Researcher: The target is Gp076, with this sequence: MITAPISVPISKNKSLALNLNIYRNAHYQSLNKAKVNFKEAMREQIEPLTAMTTITVRYVLFVGSRRLTDVANVCTVVDKFFMDALVEFGKLPDDNYVHLPKVIYEFGGYDKENPRVEIYIEETQ

The starting design is a 64-residue minibinder: SLKEVLDFFKGLIKHLKQRLAHIKKQMGDDAYLQIMFAILARQLELMEIDYEEYRAMYYEEQAQ

Predicted complex (target, then binder):
């Protein structure tokens, strides 16, 4: 099981929330910093993975309230950043249908104290 | 730069198109997936509008 943040630092005193509404409206420099800092935050969990060919991935959101729009908007950005990191670290060749035939976004539960996305990878043959 | 903005939008648009295709293939008459598809399709529509605005600005900049 892999755990991803739903916000990442972009400067000493500022963090960027990972959701589509923020992504569409943020300055590209902030988005680039967020992507890089997300990748670095995930490095210790991704580097030990064995390289995979075909996977199913399930993104499970934990936040303070349940809204289907939050599941869609947050998990989609985490999915983009996580997949870019997997490919960049050589753990998956690409995130197209051949290598990633199924992606699931779910609500996992209420957790105001530790908001996060839990990521479950299943290798398929 | 405007080029970097365009590249970020192109990346997200490609990603959303791929995930909408995933959902559409699985969706059938599953109400949860149908609502998820509608939410993400709206986000894609908004991003494509923003992308075209930045694209127009980029080509205006290049024409000078």
């Amino acid at each position: 099981m892999i755990t991803a943040p739903i916000s990442v630092p972009i400067s000493k005193n500022k963090s960027l929330a990972l959701n589509l509404n923020i992504y569409r409206n943020a300055h590209y420099q902030s988005l680039n910093k967020a992507k890089v800092n997300f990748k670095e935050a995930m490095r210790e969990q991704i580097e030990p993975l064995t390289a995979m060919t075909t996977i199913t991935v399930r993104y499970v959101l934990f936040v303070g309230s349940r809204r289907l729009t939050d599941v869609a908007n947050v998990c989609t950005v985490v999915d983009k950043f996580f997949m870019d990191a997997l490919v960049e670290f050589g753990k998956l060749p690409d995130d197209n249908y051949v290598h990633l035939p199924k992606v699931i976004y779910e609500f996992g539960g209420y957790d105001k104290e530790n908001p996060r996305v839990e990521i479950y990878i299943e290798e398929t043959q | 730069s405007l080029k970097e903005v365009l590249d970020f939008f192109k990346g997200l648009i490609k990603h959303l198109k791929q995930r909408l295709a995933h959902i559409k293939k699985q969706m059938g008459d599953d109400a949860y997936l149908q609502i998820m598809f509608a939410i993400l399709a709206r986000q894609l529509e908004l991003m494509e509008i923003d992308y075209e605005e930045y694209r127009a600005m980029y080509y205006e900049e290049q024409a000078q």

Where does it sit?

Modeller: Its first helix runs from target Tyr28, past Lys80 and Asp79, toward Tyr97 and Lys102. Its second lies along target Tyr105, Leu68 and Ala72 and reaches Leu20 and Arg24. All structures and binding effects here are a prediction model's presumably sensible estimates, not measurements. Each design is compared with the parent sequence, the best one so far.

Researcher: What comes of changing serine 1 to glycine and valine 5 to threonine?

Modeller: Predicted affinity rises, and this becomes the parent sequence. At the binder's tip, Gly1 keeps the backbone hydrogen bond to target Tyr28. Thr5 only grazes that ring, where valine rested against it. Binder Glu4 loses its hydrogen bond to the same tyrosine, while binder Leu16 meets target Leu20. These contacts don't readily explain the gain.

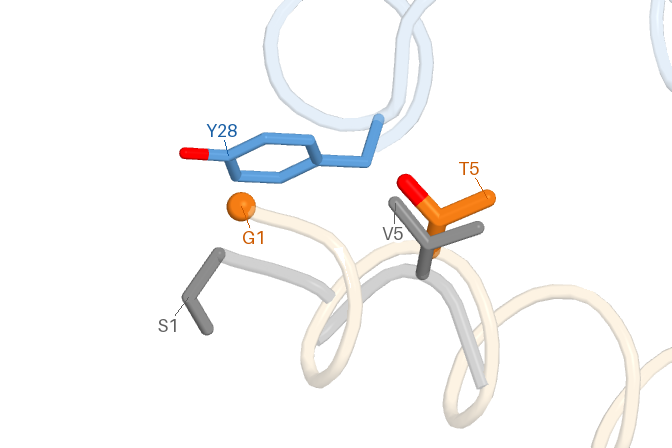
Serine 1 to glycine and valine 5 to threonine beside target Tyr28, with old side chains gray, new ones orange and target residues blue. Only one of the repeated predictions is pictured each time, with dashes for its possible hydrogen bonds; the discussion ignores those that don't recur across predictions.

Researcher: And threonine 5 to isoleucine with leucine 12 to valine?

Modeller: Computed binding stays about level, so neither is kept. Binder Ile5 restores packing against target Tyr28. The shorter Val12 stays on target Tyr23 but exchanges Leu20 for Lys80. Gains and losses may cancel.

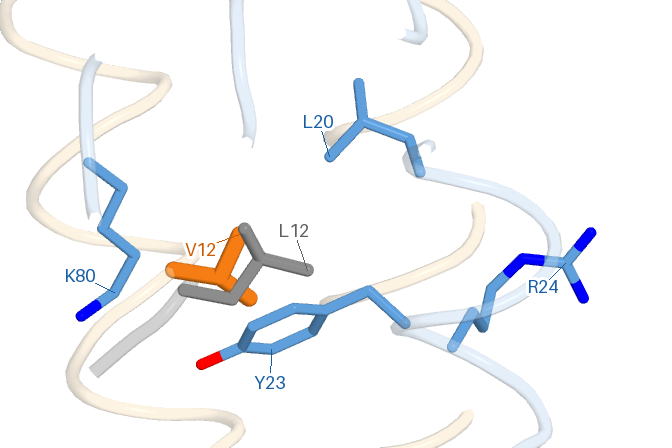
Leucine 12 to valine among target Leu20, Tyr23, Arg24 and Lys80.

Researcher: What about glutamine 43 to isoleucine, in the second helix?

Modeller: That design is expected to be a weaker binder. The glutamine hydrogen-bonds to target Asn21, Arg24 and Asn73 while leaning on Leu20. Isoleucine retains only the leucine contact. This polar patch probably needs a partner that can donate and accept hydrogen bonds, so glutamine stays.

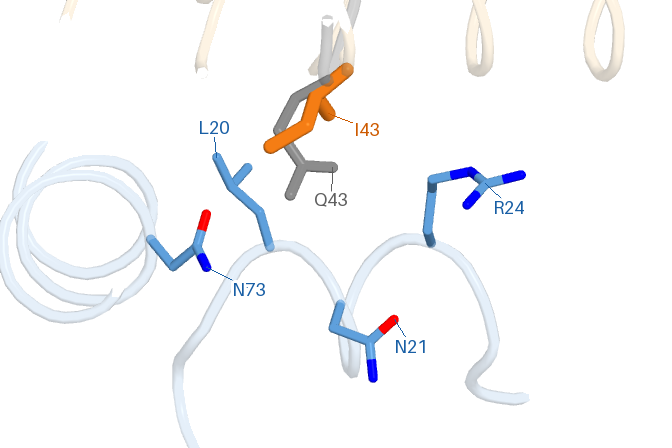
Glutamine 43 to isoleucine with target Leu20, Asn21, Arg24 and Asn73.

Researcher: How does isoleucine 35 to glutamine fare?

Modeller: Predicted affinity hardly moves, and the parent sequence stands. Either side chain lies against target Leu68, so glutamine's methylene groups apparently supply enough nonpolar surface there.

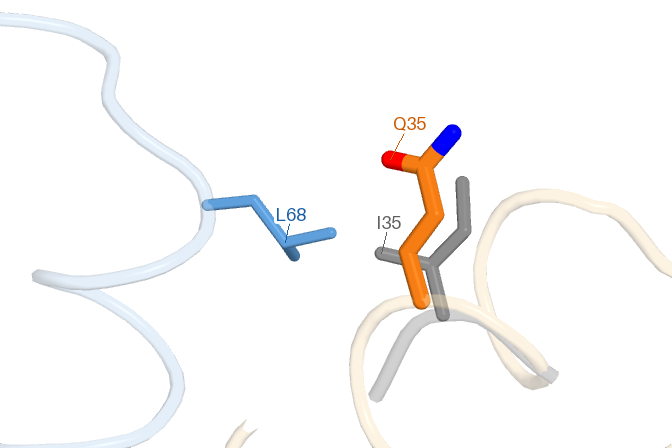
Isoleucine 35 to glutamine beside target Leu68.

Researcher: Take glycine 11 to tryptophan together with tyrosine 32 to leucine.

Modeller: Computed binding goes down sharply, and both are discarded. Where glycine scarcely reached target Lys80, tryptophan contacts Lys35, Lys80, Phe81 and Asp84, hydrogen-bonding to the aspartate. Binder Leu32 loses tyrosine's hydrogen bond to the target Tyr105 backbone and most of its contact with Leu68. Either mutation could be responsible; added contacts alone guarantee nothing.

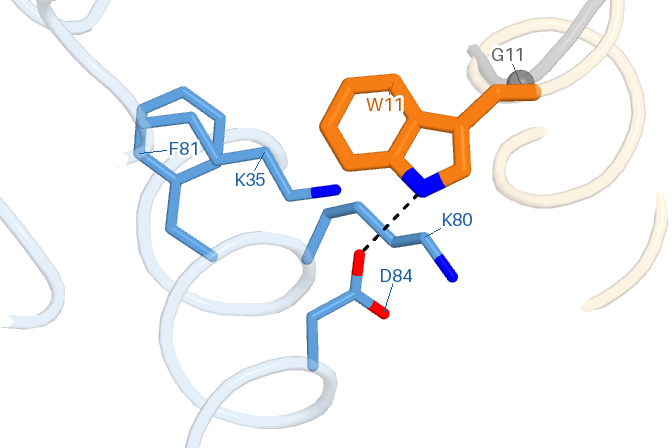
Glycine 11 to tryptophan with target Lys35, Lys80, Phe81 and Asp84.

Researcher: What does reverting glycine 1 to serine do?

Modeller: It leaves predicted affinity about the same, so glycine remains. The backbone bonds to target Tyr28 either way, and binder Glu4 regains its hydrogen bond there. This suggests the earlier gain owed more to binder Thr5.

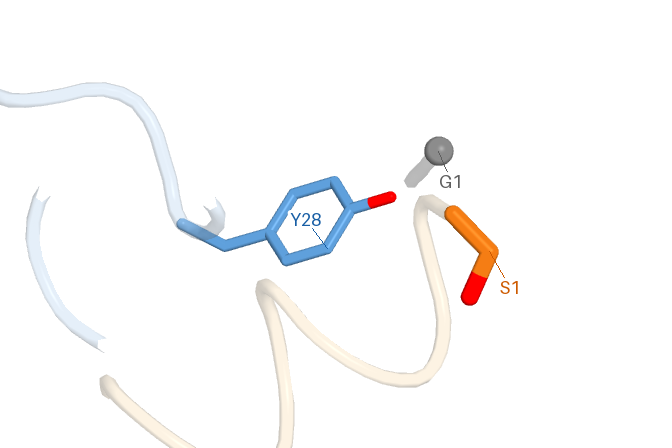
Glycine 1 to serine beside target Tyr28.

Researcher: And leucine 12 to valine with histidine 15 to phenylalanine?

Modeller: Computed binding is essentially unchanged, as is the parent sequence. Valine again trades target Leu20 for Lys80. Phenylalanine covers target Thr76, Asp79 and Lys80 but cannot make histidine's hydrogen bond to the Thr76 backbone. That bond may be dispensable.

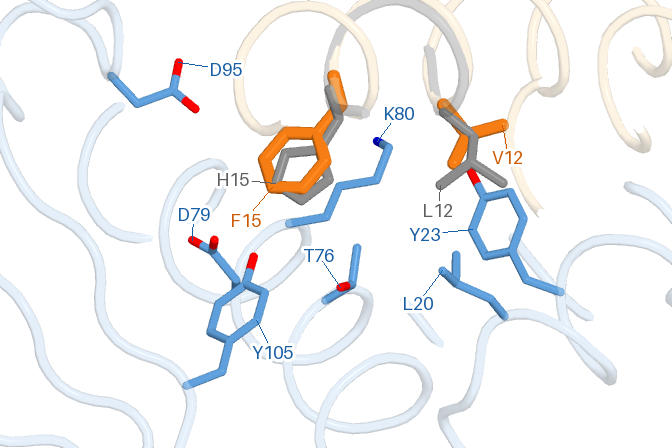
Histidine 15 to phenylalanine and leucine 12 to valine near target Leu20, Tyr23, Thr76, Asp79 and Lys80.

Researcher: What about histidine 15 to threonine alone?

Modeller: Predicted affinity holds steady, and histidine is retained. Threonine keeps contact with target Lys80 but gives up Asp79 and the Thr76 bond. Nearby, binder Phe8 gains a backbone hydrogen bond to target Tyr23, and binder Phe9 reaches target Arg24, which may compensate.

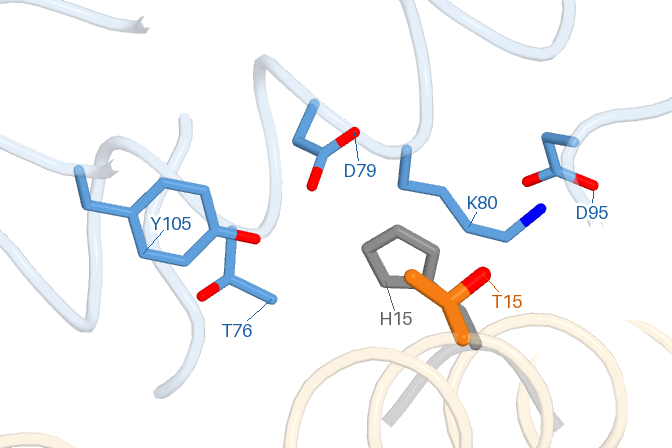
Histidine 15 to threonine near target Thr76, Asp79 and Lys80.

Researcher: Suppose we change lysine 25 to tyrosine and methionine 36 to tyrosine.

Modeller: The pair is predicted to diminish binding and is dropped. Binder Tyr25 largely loses lysine's contact with target Tyr97. Binder Tyr36 touches target Val71 and Ala72, whereas methionine touched Ala72 and Tyr105. Binder Tyr32 also loses its bond to the target backbone. A rigid ring may fit here less well than flexible methionine, though the mutations aren't separated.

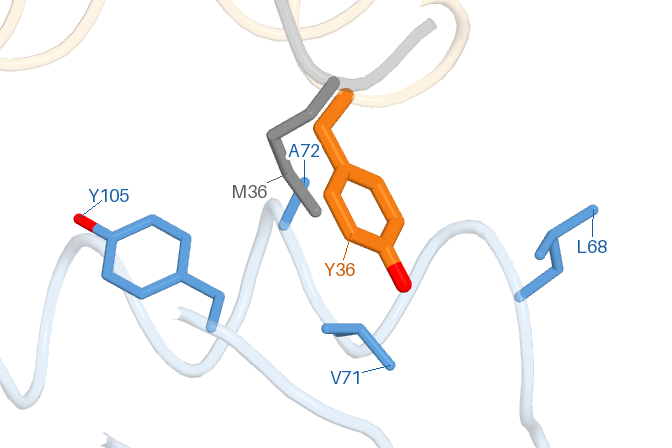
Methionine 36 to tyrosine among target Leu68, Val71, Ala72 and Tyr105.

Researcher: What happens with arginine 19 to glutamine?

Modeller: Predicted affinity falls, so arginine stays. From the first helix, it forms salt bridges with target Asp79 and Asp95. Neutral glutamine rests against target Val103 and Tyr105 but cannot pair with those charges, which likely explains the loss.

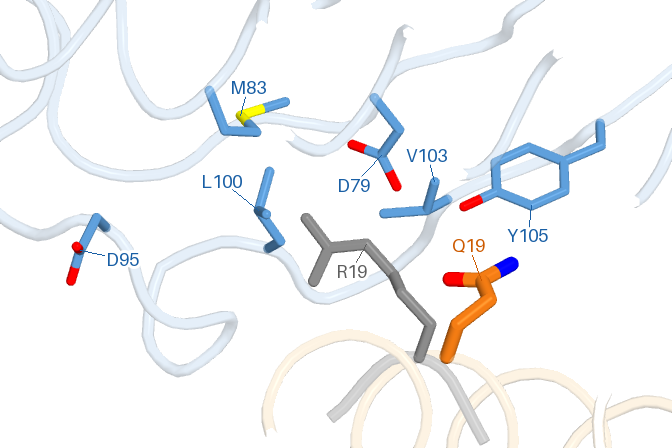
Arginine 19 to glutamine near target Asp79, Asp95, Val103 and Tyr105.

Researcher: And phenylalanine 8 to tyrosine?

Modeller: No real change in binding is predicted, and it isn't adopted. Both rings sit against target Tyr28, Leu31 and Asn32. Tyrosine adds a hydrogen bond to that asparagine, perhaps merely replacing one with water.

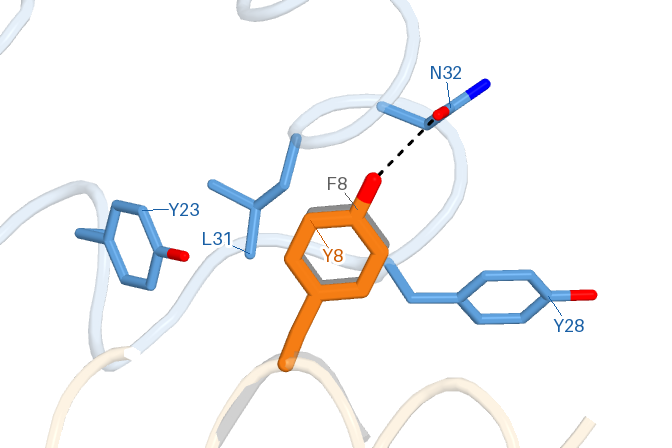
Phenylalanine 8 to tyrosine with target Tyr23, Tyr28, Leu31 and Asn32.

Researcher: How about tyrosine 32 to asparagine?

Modeller: Computed binding is about the same, and tyrosine stays. Asparagine loses the bond to the target Tyr105 backbone and only brushes Leu68, so those contacts seem inessential. Leucine lost them too, which casts suspicion on its companion mutation, binder Trp11, without proving it responsible.

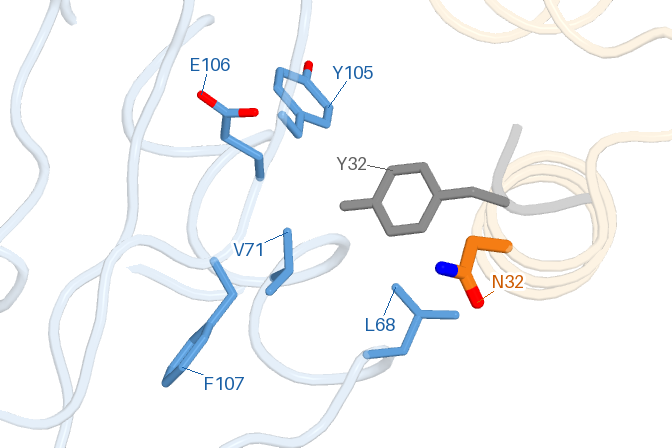
Tyrosine 32 to asparagine near target Leu68, Val71 and Tyr105.

Researcher: What of threonine 5 to isoleucine with glutamine 26 to glutamate?

Modeller: Predicted affinity decreases, and neither is carried forward. Isoleucine again settles against target Tyr28. Glutamate loses most of glutamine's contact with target Lys102, despite their opposite charges. Binder Ile5 was tolerated in another pairing, so Glu26 may be the cause, but the contacts offer no clear reason.

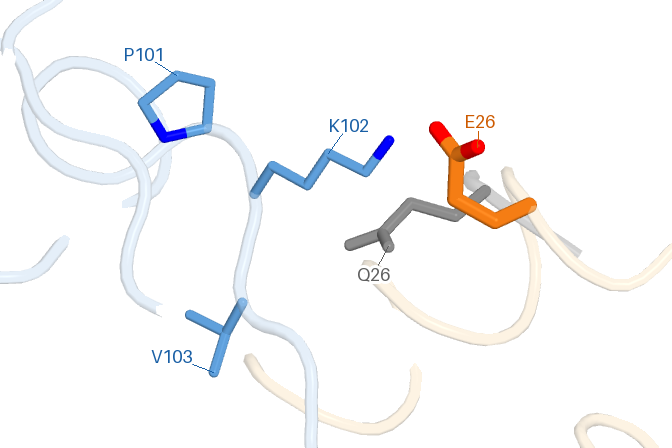
Glutamine 26 to glutamate beside target Pro101, Lys102 and Val103.

Researcher: And leucine 12 to methionine?

Modeller: This mutation is predicted to boost binding, and the design becomes the parent sequence. Methionine keeps leucine's contacts with target Leu20 and Tyr23 and extends to Val77 and Lys80. Its long, flexible chain plausibly spans a pocket that leucine and valine only partly fill. Binder Phe8 also gains packing and a backbone hydrogen bond with target Tyr23, and binder Phe9 meets target Arg24.

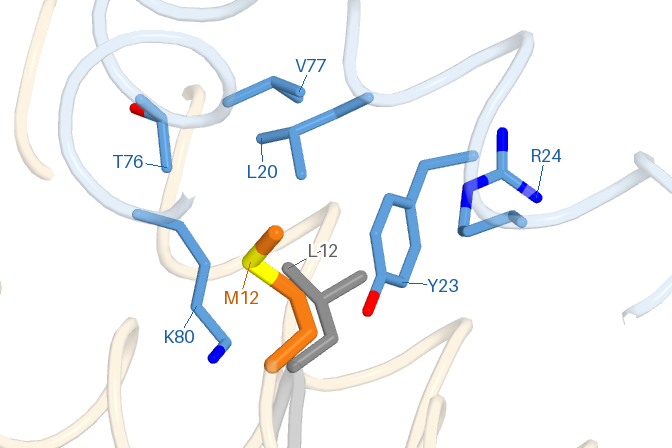
Leucine 12 to methionine among target Leu20, Tyr23, Val77 and Lys80.

Researcher: What follows from phenylalanine 8 to aspartate plus arginine 19 to histidine?

Modeller: The design is expected to be a much weaker binder and is set aside. Aspartate abandons the ring's contacts with target Tyr23, Tyr28, Leu31 and Asn32, pairing with Lys35 but approaching negatively charged Asp84. Histidine hydrogen-bonds to target Tyr105 but loses the salt bridges to Asp79 and Asp95. That echoes glutamine at this position, though both mutations may contribute.

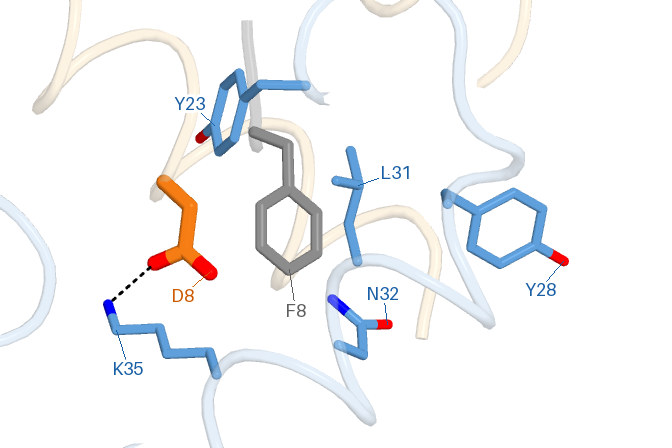
Phenylalanine 8 to aspartate near target Tyr23, Tyr28, Leu31, Asn32 and Lys35.

Researcher: Consider lysine 25 to tyrosine with leucine 46 to glutamine.

Modeller: Predicted affinity barely shifts, so the parent sequence holds. Binder position 25 only skims target Tyr97 before and after, and glutamine lies along target Arg24 as leucine did. Tolerance of binder Tyr25 here points toward Tyr36 as the trouble in the earlier pair.

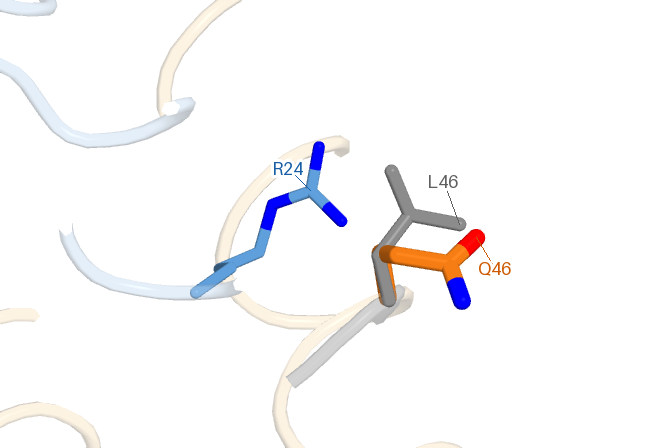
Leucine 46 to glutamine beside target Arg24.

Researcher: What does phenylalanine 8 to asparagine do?

Modeller: Computed binding remains comparable, and phenylalanine is kept. Asparagine gives up packing on target Tyr23 and Tyr28, but preserves the backbone bond to Tyr23 and contact with Leu31, and hydrogen-bonds to Asn32. An aromatic ring appears optional here.

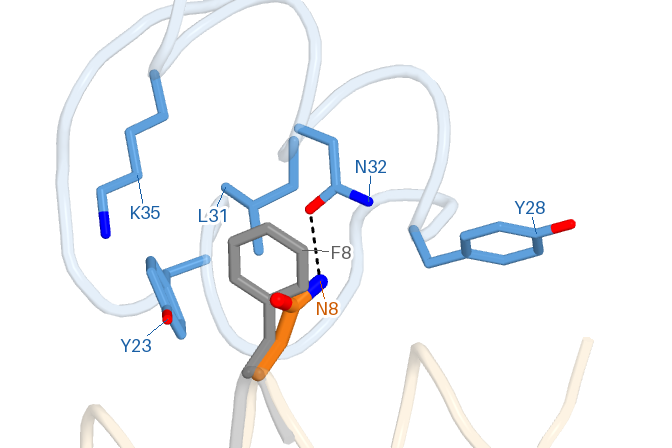
Phenylalanine 8 to asparagine with target Tyr23, Tyr28, Leu31 and Asn32.

Researcher: And phenylalanine 8 to valine with leucine 40 to tyrosine?

Modeller: Predicted affinity falls steeply, and both are left behind. Valine keeps most of the ring's partners, losing target Asn32. Binder Tyr40 bonds to target Tyr105 instead of resting on Ala72 as leucine did. Binder Ile39 also leaves that alanine, and binder Gln43 loses its bond to target Asn21. Since position 8 accepted the small asparagine, I suspect tyrosine's bulk disturbs the second helix, but no design isolates it.

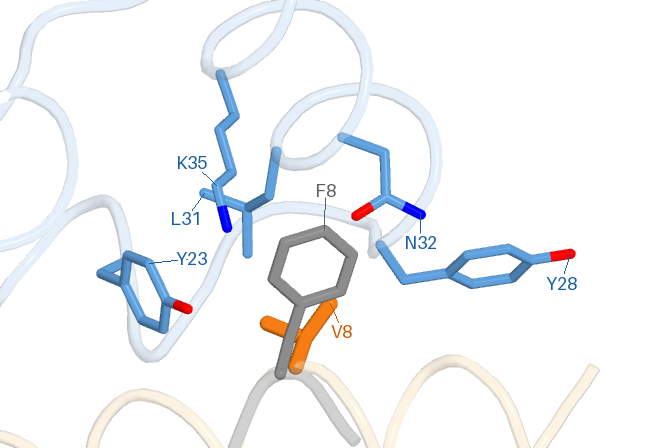
Phenylalanine 8 to valine with target Tyr23, Tyr28, Leu31 and Asn32.

Researcher: How do glycine 11 to aspartate and histidine 15 to glutamine fare?

Modeller: Computed binding is little altered, and neither is taken up. Aspartate makes fuller contact with target Lys80 than glycine did but sits near Asp84, so attraction and repulsion may balance. Glutamine reproduces histidine's bond to the target Thr76 backbone and its packing against Asp79 and Lys80.

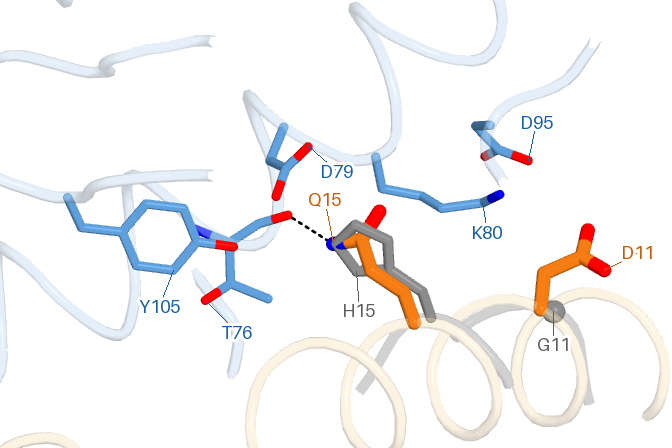
Histidine 15 to glutamine and glycine 11 to aspartate near target Thr76, Asp79 and Lys80.

Researcher: Which design is best overall?

Modeller: The one combining serine 1 to glycine, valine 5 to threonine and leucine 12 to methionine. It is expected to be a much stronger binder than the starting design, and its interface is predicted with confidence.

Its sequence is: GLKETLDFFKGMIKHLKQRLAHIKKQMGDDAYLQIMFAILARQLELMEIDYEEYRAMYYEEQAQ

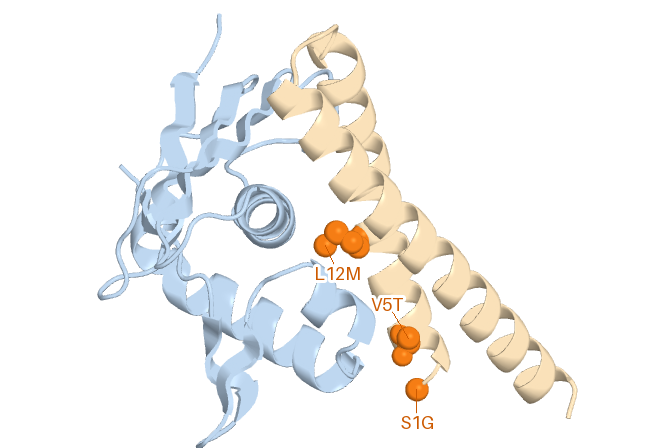
The final complex, with the target pale blue, the binder pale orange and side chains that differ from the start as orange spheres.

Researcher: So what does this target want from a binder?

Modeller: The predictions favor a long, flexible, nonpolar side chain at binder position 12, with methionine reaching from target Leu20 and Tyr23 to Val77 and Lys80. They favor arginine's positive charge at 19, facing target Asp79 and Asp95, and glutamine's amide at 43, bonding to target Asn21, Arg24 and Asn73. Threonine at binder position 5 seems helpful, for unclear reasons.

There is more freedom elsewhere on the binder. Position 8 accepts phenylalanine, tyrosine or asparagine, position 15 takes varied side chains, and 32, 35 and 46 tolerate amides.

The predictions argue against removing the charge at binder position 19 or the hydrogen bonding at 43. More tentatively, since these came in paired mutations, they discourage aspartate at 8, glutamate at 26, tryptophan at 11, and tyrosine at 36 or 40, where methionine and leucine lie against the target's small Ala72.